Q: How does an antibody grip a mostly helical surface where greasy side chains lie among acids and bases? The target is an antitoxin Xre/MbcA/ParS-like toxin-binding domain-containing protein from Actinomycetes.

Its sequence: MAKQDNVSFMRLVDDVTETVIPQSDFALAVGASERTVQNWSSGQTKPRGDAVRRVLDLVYLVKELREVYTDEGIHIWLQSRNRNLNGRRPLDLLGAGQIDEVLDEVQRVVGGM

The starting antibody Fv: VH: QVQLQESGPGLVKPSETLSLTCTVSGFPVSKSYWHWVRQAPGKGLEWLGVILLGGVTLYNTPFTSRLTISVDTSKNQFSLKLSSVTAADTAVYYCARESLKFFGHWGQGTLVTVSS VL: EIVLTQSPDFQSVTPKEKVTITCRASQSVRNKLHWYQQKPDQSPKLLIKHASQLASGIPSRFSGSGSGTDFTLTINSLEAEDAATYYCQQTDSLSRTFGQGTKLEIK

A model of the two together, with the target as the first chain:
């Protein structure tokens, strides 16, 4: 399915981790170790198997939020308790592997609240 | 307002490479997900693949070995190359923009005929 | 690979009647199921997004329902201009799969 080299995934990871969230939070959100994320960010390796979906989902959520927020605003949004997520923080839900619920909330926010 | 327009040759010989370009206006090509979809005469829609941020591509499984999708940010375009074509690749080819997990903007489509 | 199976493949219908088209997914696609209308020689047009949300500019006689694996598109009083082919699409997986299409014709 995915047909890409290490450099392309490095760019995706760096695009988020340079300005939106630190590598440690990225790692939690995608279910990887921080060292694994560092290897992706350096271009030494690329996501494989299930990690491809989780990285792409996180990158997708960030790109959608950029239509309504700055990168600093996205960082704040991810760390803020959200009423539509039962008072939970999106970052905590991502860390618990509940990315689907966060994606649905992002689509509500971007698609017209 | 986002608009997409396909362009390229309408006739391609068997075994050669089909090459199409989608010109995007009203949105930066570097900031969205861009798809190619085709439709053989009288048949249904067939998703070919997508190019997304960072140049990452995802291809439908039957096309993995023959399909290349690329982006030219200076011209605000993305492109499709399909190698080793046969008559089975004759179709109307559409480009489309994905936002919020659906395809809200489509090009008009361009017919490509593969014939010797 | 997620397979979407539409039913029926073809239906000849009388104006003013209610029309129902179904789409069944081989595994759950949650609400990431969309409906498109395609008239002859035209590009597909988005009708319904996320299973049940009407797209901008689409008449209220169109509605969608379902979640998971079973989805329905309803046209609640068919008009002559609704003669077209209808496709469901899932975007829950990495691939974006279309159903095989349902052609509606006017009797």
């Amino acid at each position: 399915m995915a047909k890409q080299d290490n450099v392309s995934f490095m760019r995706l990871v760096d695009d988020v981790t340079e300005t939106v969230i630190p590598q440690s939070d990225f790692a939690l959100a995608v279910g990887a170790s921080e060292r694994t994320v560092q290897n992706w960010s350096s271009g030494q390796t690329k996501p494989r198997g299930d990690a491809v979906r989780r990285v792409l989902d996180l990158v997708y959520l960030v790109k959608e939020l950029r239509e309504v927020y700055t990168d600093e605003g996205i960082h704040i949004w991810l760390q803020s308790r959200n009423r539509n997520l039962n008072g939970r923080r999106p970052l905590d839900l991502l860390g618990a592997g509940q990315i689907d619920e966060v994606l649905d909330e992002v689509q509500r926010v971007v698609g017209g609240m | 307002q986002v608009q997409l327009q396909e362009s390229g040759p309408g006739l391609v010989k068997p075994s050669e490479t089909l090459s199409l370009t989608c010109t995007v206006s009203g949105f930066p090509v570097s900031k969205s997900y861009w798809h190619w979809v085709r439709q053989a005469p009288g048949k249904g829609l067939e998703w070919l693949g997508v190019i997304l941020l960072g140049g990452v591509t995802l291809y439908n499984t039957p096309f993995t070995s023959r399909l290349t999708i690329s982006v030219d940010t200076s011209k605000n375009q993305f492109s499709l190359k399909l190698s080793s074509v046969t008559a089975a690749d004759t179709a109307v080819y559409y480009c489309a923009r994905e936002s919020l997990k659906f395809f809200g903007h489509w090009g008009q489509g361009t017919l490509v005929t593969v014939s010797s | 690979e997620i397979v979407l199976t539409q039913s029926p493949d073809f239906q000849s219908v009388t104006p003013k009647e209610k029309v129902t088209i179904t789409c069944r997914a081989s595994q759950s696609v949650r609400n990431k199921l969309h409906w498109y209308q395609q008239k002859p020689d035209q590009s597909p047009k988005l009708l319904i997004k996320h299973a049940s949300q009407l797209a901008s500019g689409i008449p209220s006689r169109f509605s969608g329902s379902g979640s998971g694996t079973d989805f329905t598109l309803t046209i609640n009083s068919l008009e002559a201009e609704d003669a077209a082919t209808y496709y469901c699409q899932q975007t829950d997986s990495l691939s974006r799969t279309f159903g095989q299409g349902t052609k509606l014709e006017i009797k």

A: It has to cover the nonpolar patches while finding partners for nearby charges. The structures here are computed rather than measured, as is every verdict on whether binding rises, falls or holds. Numbering is sequential along each chain. Antibody residues are marked heavy or light, and all others belong to the target. The template is the best design so far.

Q: What does heavy Val56→Asn/Leu58→Arg do in CDR-H2?

A: It is predicted to impair binding. Heavy Val56 lies against target Gln4, Ser8 and Leu12, whereas asparagine meets Val7 and hydrogen-bonds to the Ser8 backbone. The arginine trades contact with Met1 and Ala2 for a salt bridge to Asp5, and the antibody shifts. The polar links may not repay the lost nonpolar packing.

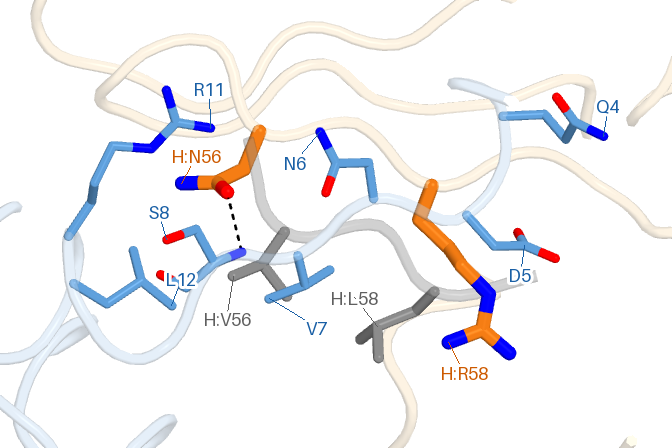
Heavy Val56→Asn/Leu58→Arg near target Asp5, Ser8 and Leu12, with old side chains gray, new ones orange and target residues blue. The close-ups each come from a single predicted structure, whose polar contacts are dashed; the description keeps to bonds found in a majority of the models.

Q: And heavy Gly54→Leu, in the same loop?

A: Predicted binding is about the same. The backbone hydrogen bond moves from target Ser8 to Arg11, and the leucine rests on Arg11 and Asp15. These charged neighbours probably offer it little reward. The template stays.

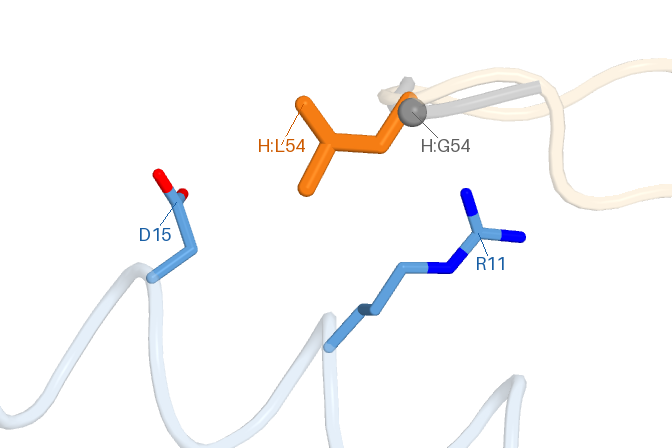
Heavy Gly54→Leu beside target Arg11 and Asp15, with the old binder laid onto the new pose.

Q: What about heavy Tyr33→Phe/Gly54→Ala/Leu58→Val?

A: Together they are predicted to impair binding. In CDR-H1, phenylalanine keeps tyrosine's contacts with target Tyr60 and Lys63. The alanine's backbone bonds to Arg11 instead of Ser8, while the shorter valine leaves Met1 and Ala2 and only grazes Val7. The pose shifts too, and no single change can be blamed.

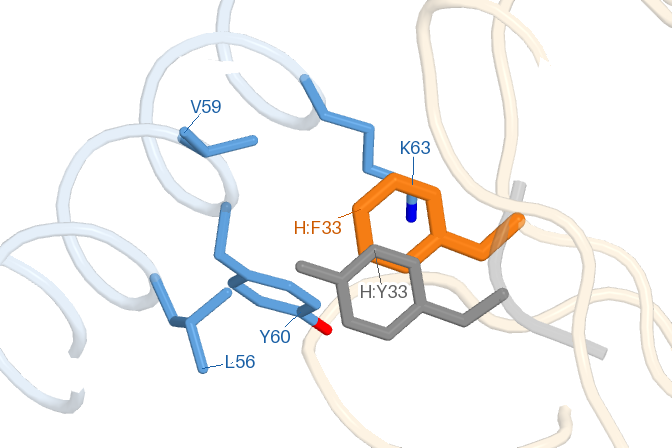
Heavy Tyr33→Phe against target Tyr60 and Lys63.

Q: How does heavy Leu52→Thr/Arg97→Lys fare?

A: This pair is predicted to impair binding. In CDR-H3, lysine preserves arginine's salt bridge to target Glu67. Threonine, smaller and more polar than leucine, loses the contact with target Leu56, a plausible but unisolated cause.

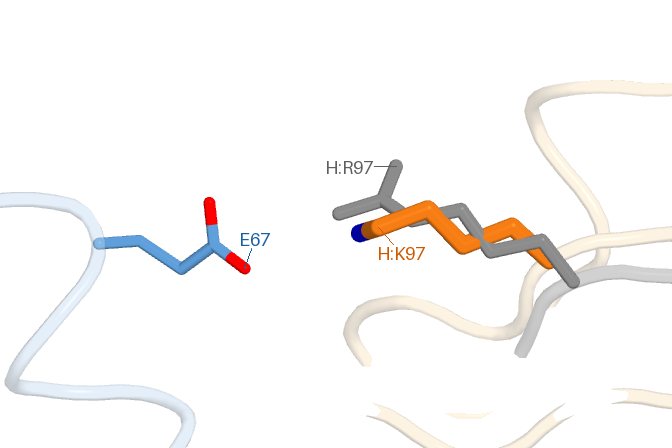
Heavy Arg97→Lys facing target Glu67.

Q: What happens with heavy Leu58→Phe alone?

A: It is predicted to improve binding, and becomes the template. The leucine lies on Met1 and Ala2 at the target's tip, while the ring reaches target Leu56 in a helix. That may be a firmer nonpolar seat, although heavy Gly55 loses its backbone bond to Gln4.

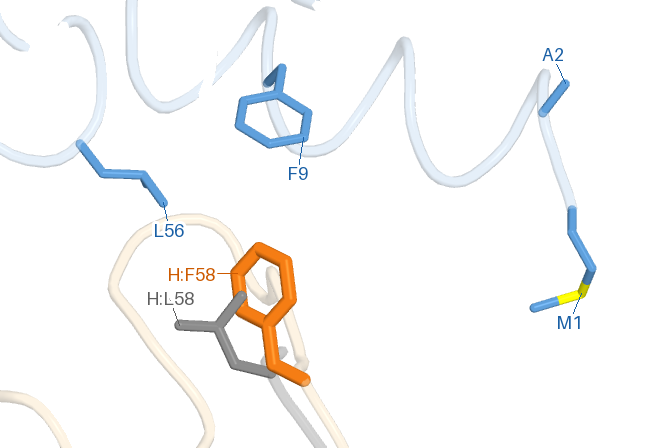
Heavy Leu58→Phe among target Met1, Ala2, Phe9 and Leu56.

Q: What follows from heavy Tyr33→Met/Lys101→Tyr?

A: The design is predicted to impair binding severely. In the template, both residues press on target Tyr60, and heavy Lys101 also pairs with Asp57. The variant cannot be placed reliably, so disruption around Tyr60 is only an inference.

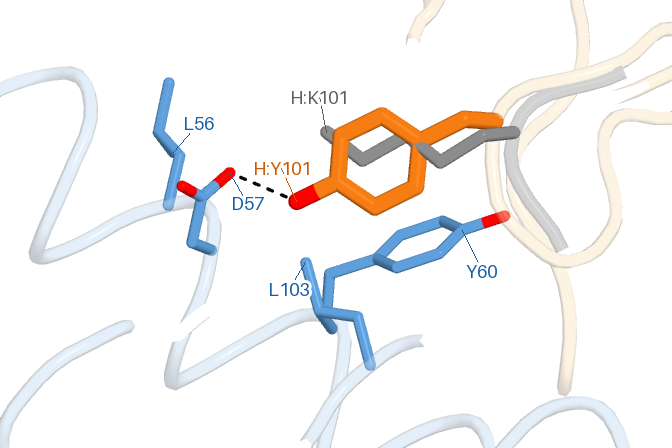
Heavy Lys101→Tyr near target Asp57 and Tyr60.

Q: And heavy Tyr33→Leu/Phe58→Leu with light Leu94→Ile?

A: These are predicted to impair binding greatly, again without a trustworthy pose. They remove one ring from target Tyr60 and Lys63 and another from target Leu56, which light Leu94 in CDR-L3 only brushes. Lost aromatic packing is a reasonable suspect.

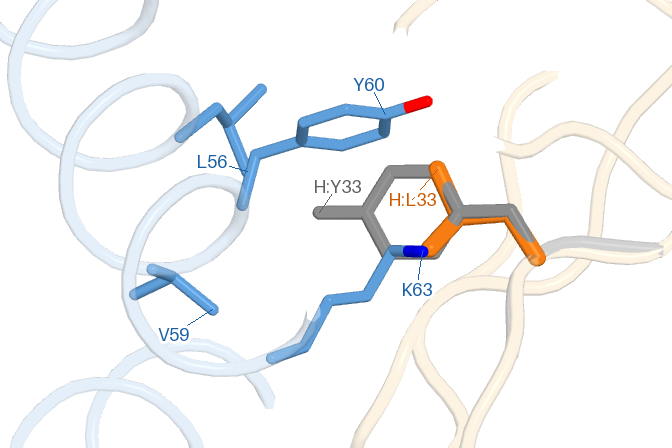
Heavy Tyr33→Leu near target Tyr60 and Lys63, with the variant laid onto the earlier pose.

Q: What does heavy Lys31→Ser with light Arg30→Lys do?

A: It leaves predicted binding essentially unchanged, and is not kept. Heavy position 31 hardly reaches target Lys63 either way. In CDR-L1, lysine supplies the same charge as arginine and retains the salt bridge to Asp100.

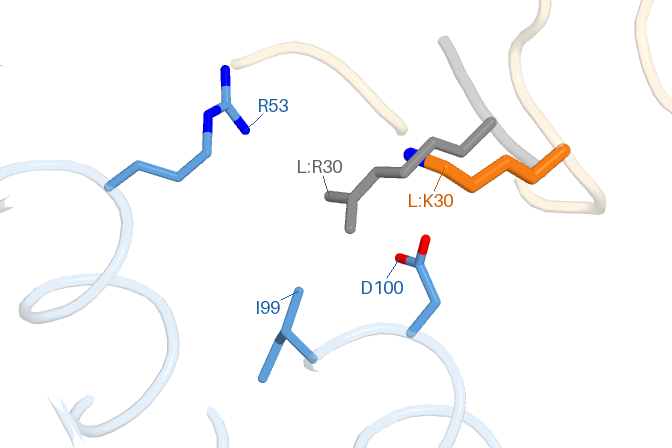
Light Arg30→Lys near target Arg53 and Asp100.

Q: How about heavy Leu53→Phe?

A: That change is predicted to impair binding. The leucine leans on target Lys63, while the ring settles against Asp15 and Val59. Placing nonpolar bulk beside a carboxylate may be a poor exchange.

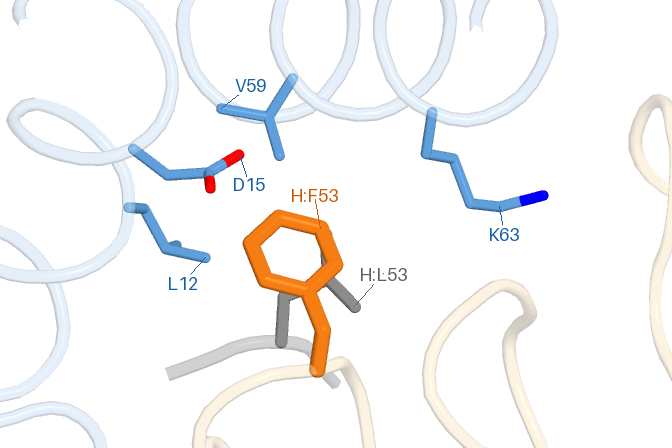
Heavy Leu53→Phe among target Asp15, Val59 and Lys63.

Q: What comes of heavy Gly55→Glu/Val56→Leu?

A: The pair is predicted to improve binding, and both enter the template. Where glycine scarcely meets target Ser8, glutamate hydrogen-bonds to it, lies along Leu12 and forms a salt bridge with Arg11. The leucine keeps valine's Leu12 contact and exchanges Ser8 for Gln4 and Phe9. Charge pairing and fuller nonpolar packing could both contribute.

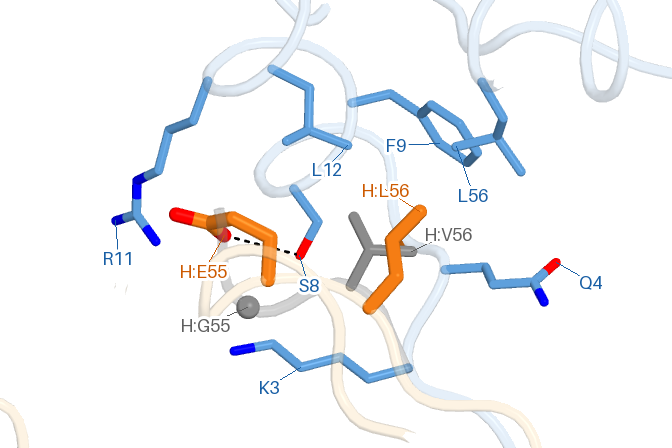
Heavy Gly55→Glu/Val56→Leu against target Ser8, Phe9, Arg11 and Leu12.

Q: And heavy Phe27→Leu/Leu52→Tyr?

A: This design is predicted to impair binding sharply. Heavy position 27 loses its contact with target Glu67. The tyrosine presses on Leu12, which the old leucine only skims, and heavy Glu55 loses contacts with Ser8 and Leu12. The larger ring may be crowding its own loop.

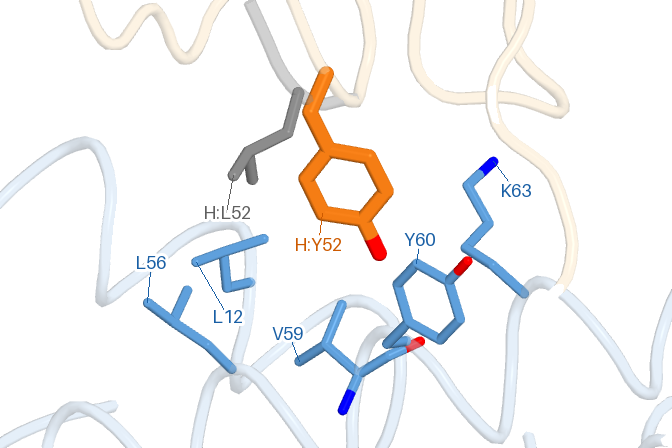
Heavy Leu52→Tyr near target Leu12 and Leu56.

Q: What about heavy Glu55→Tyr with light Arg30→Gly?

A: Binding is predicted to hold roughly steady, so the template stands. Salt bridges to target Arg11 and Asp100 vanish, but tyrosine still covers Ser8, Arg11 and Leu12 and bonds to the Leu12 backbone. Neither bridge appears indispensable in this combination.

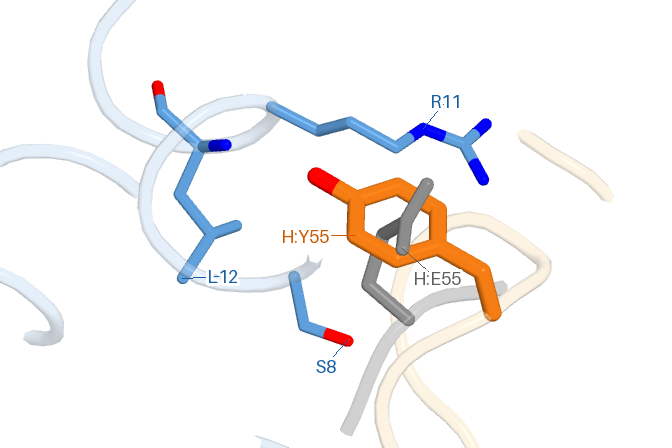
Heavy Glu55→Tyr over target Ser8, Arg11 and Leu12.

Q: What does heavy Ser32→Asp do in CDR-H1?

A: It makes little difference to predicted binding and is set aside. Serine barely reaches target Lys63, whereas aspartate forms a salt bridge with it. However, the acid also sits near Glu67, and repulsion may cancel the gain.

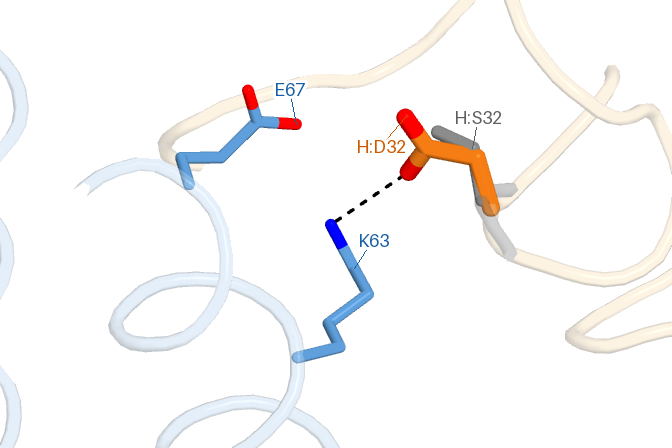
Heavy Ser32→Asp beside target Lys63 and Glu67.

Q: How does heavy Lys31→Gln/Leu100→Lys with light Arg30→Ile fare?

A: It is predicted to impair binding severely. Heavy Leu100 nestles against target Glu64, Gln107 and Val110; lysine keeps only Val110 of that packing and adds Gly111. The isoleucine gives up the Asp100 bridge, and the glutamine remains peripheral. Since those two positions tolerate other changes, a charge in the leucine's seat is the likeliest cause, though it is not tested alone.

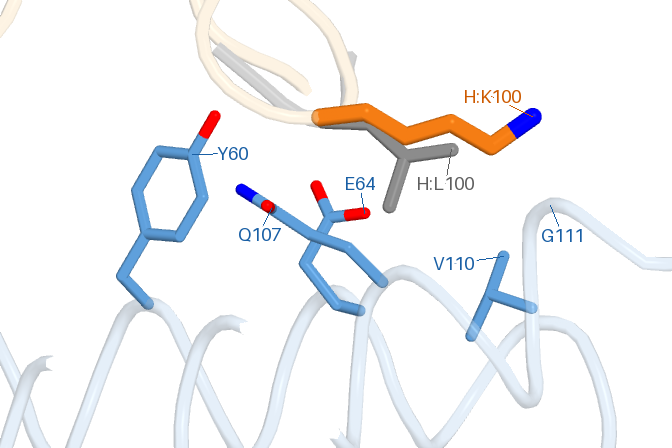
Heavy Leu100→Lys among target Glu64, Gln107, Val110 and Gly111.

Q: And heavy Phe58→Ile/Ser99→Lys with light Arg30→Lys?

A: The combination is predicted to improve binding and becomes the template. Heavy position 99 swaps a hydrogen bond to target Glu64 for packing and a salt bridge with Glu67, while light Lys30 keeps the Asp100 bridge. The isoleucine leaves Gln4 and target Leu56, but heavy Leu56 now covers the latter, perhaps making the ring unnecessary. The credit cannot be divided among the three.

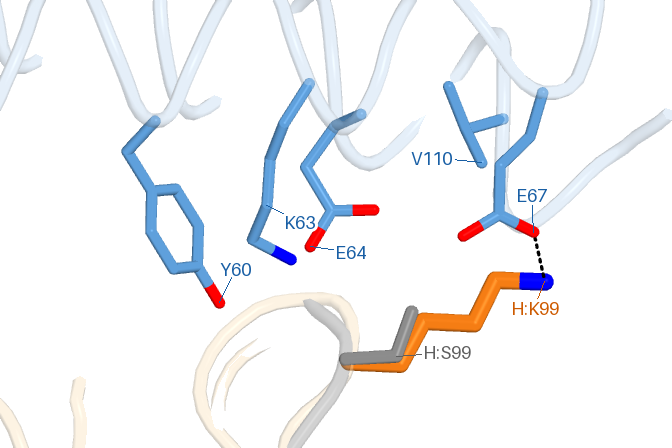
Heavy Ser99→Lys near target Glu64 and Glu67.

Q: Which design comes out best overall?

A: That one, which is predicted to improve binding greatly over the start. It carries heavy Gly55→Glu/Val56→Leu/Leu58→Ile/Ser99→Lys and light Arg30→Lys.

Its sequence: VH: QVQLQESGPGLVKPSETLSLTCTVSGFPVSKSYWHWVRQAPGKGLEWLGVILLGELTIYNTPFTSRLTISVDTSKNQFSLKLSSVTAADTAVYYCAREKLKFFGHWGQGTLVTVSS VL: EIVLTQSPDFQSVTPKEKVTITCRASQSVKNKLHWYQQKPDQSPKLLIKHASQLASGIPSRFSGSGSGTDFTLTINSLEAEDAATYYCQQTDSLSRTFGQGTKLEIK

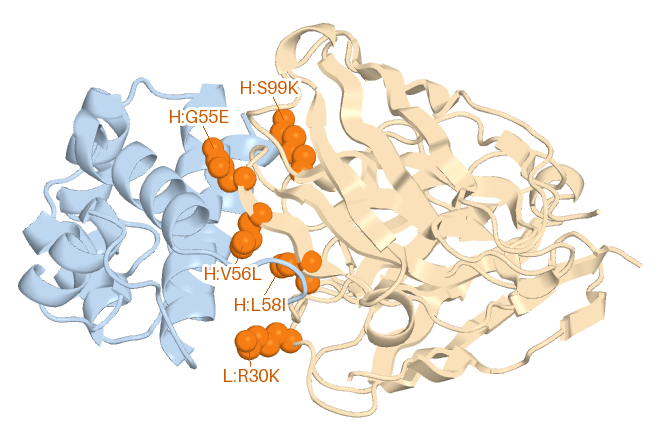
The final complex, with the target pale blue, the binder pale orange and side chains that differ from the start as orange spheres.

Q: What does this target want from a binder?

A: The predictions favor leucines at heavy 52, 53 and 56, covering target Phe9, Leu12 and Leu56, and another at heavy 100 against Val110. Heavy Tyr33, Glu98 and Lys101 surround target Tyr60. Around this packing they favor complementary polar groups: heavy Arg97 and Lys99 at Glu67, light Lys32 at Asp104, light Asp92 at Arg53, and glutamate or possibly tyrosine at heavy 55 over Arg11. Light 30 seems more permissive, and heavy 58 takes phenylalanine or isoleucine, depending on the accompanying changes.

They disfavor phenylalanine at heavy 53. On the weaker evidence of combined changes, they also disfavor replacing heavy Tyr33 or Leu52, making heavy 56 and 58 polar, or putting a charge at heavy 100. A new salt bridge may bring no predicted gain when a like charge sits beside it.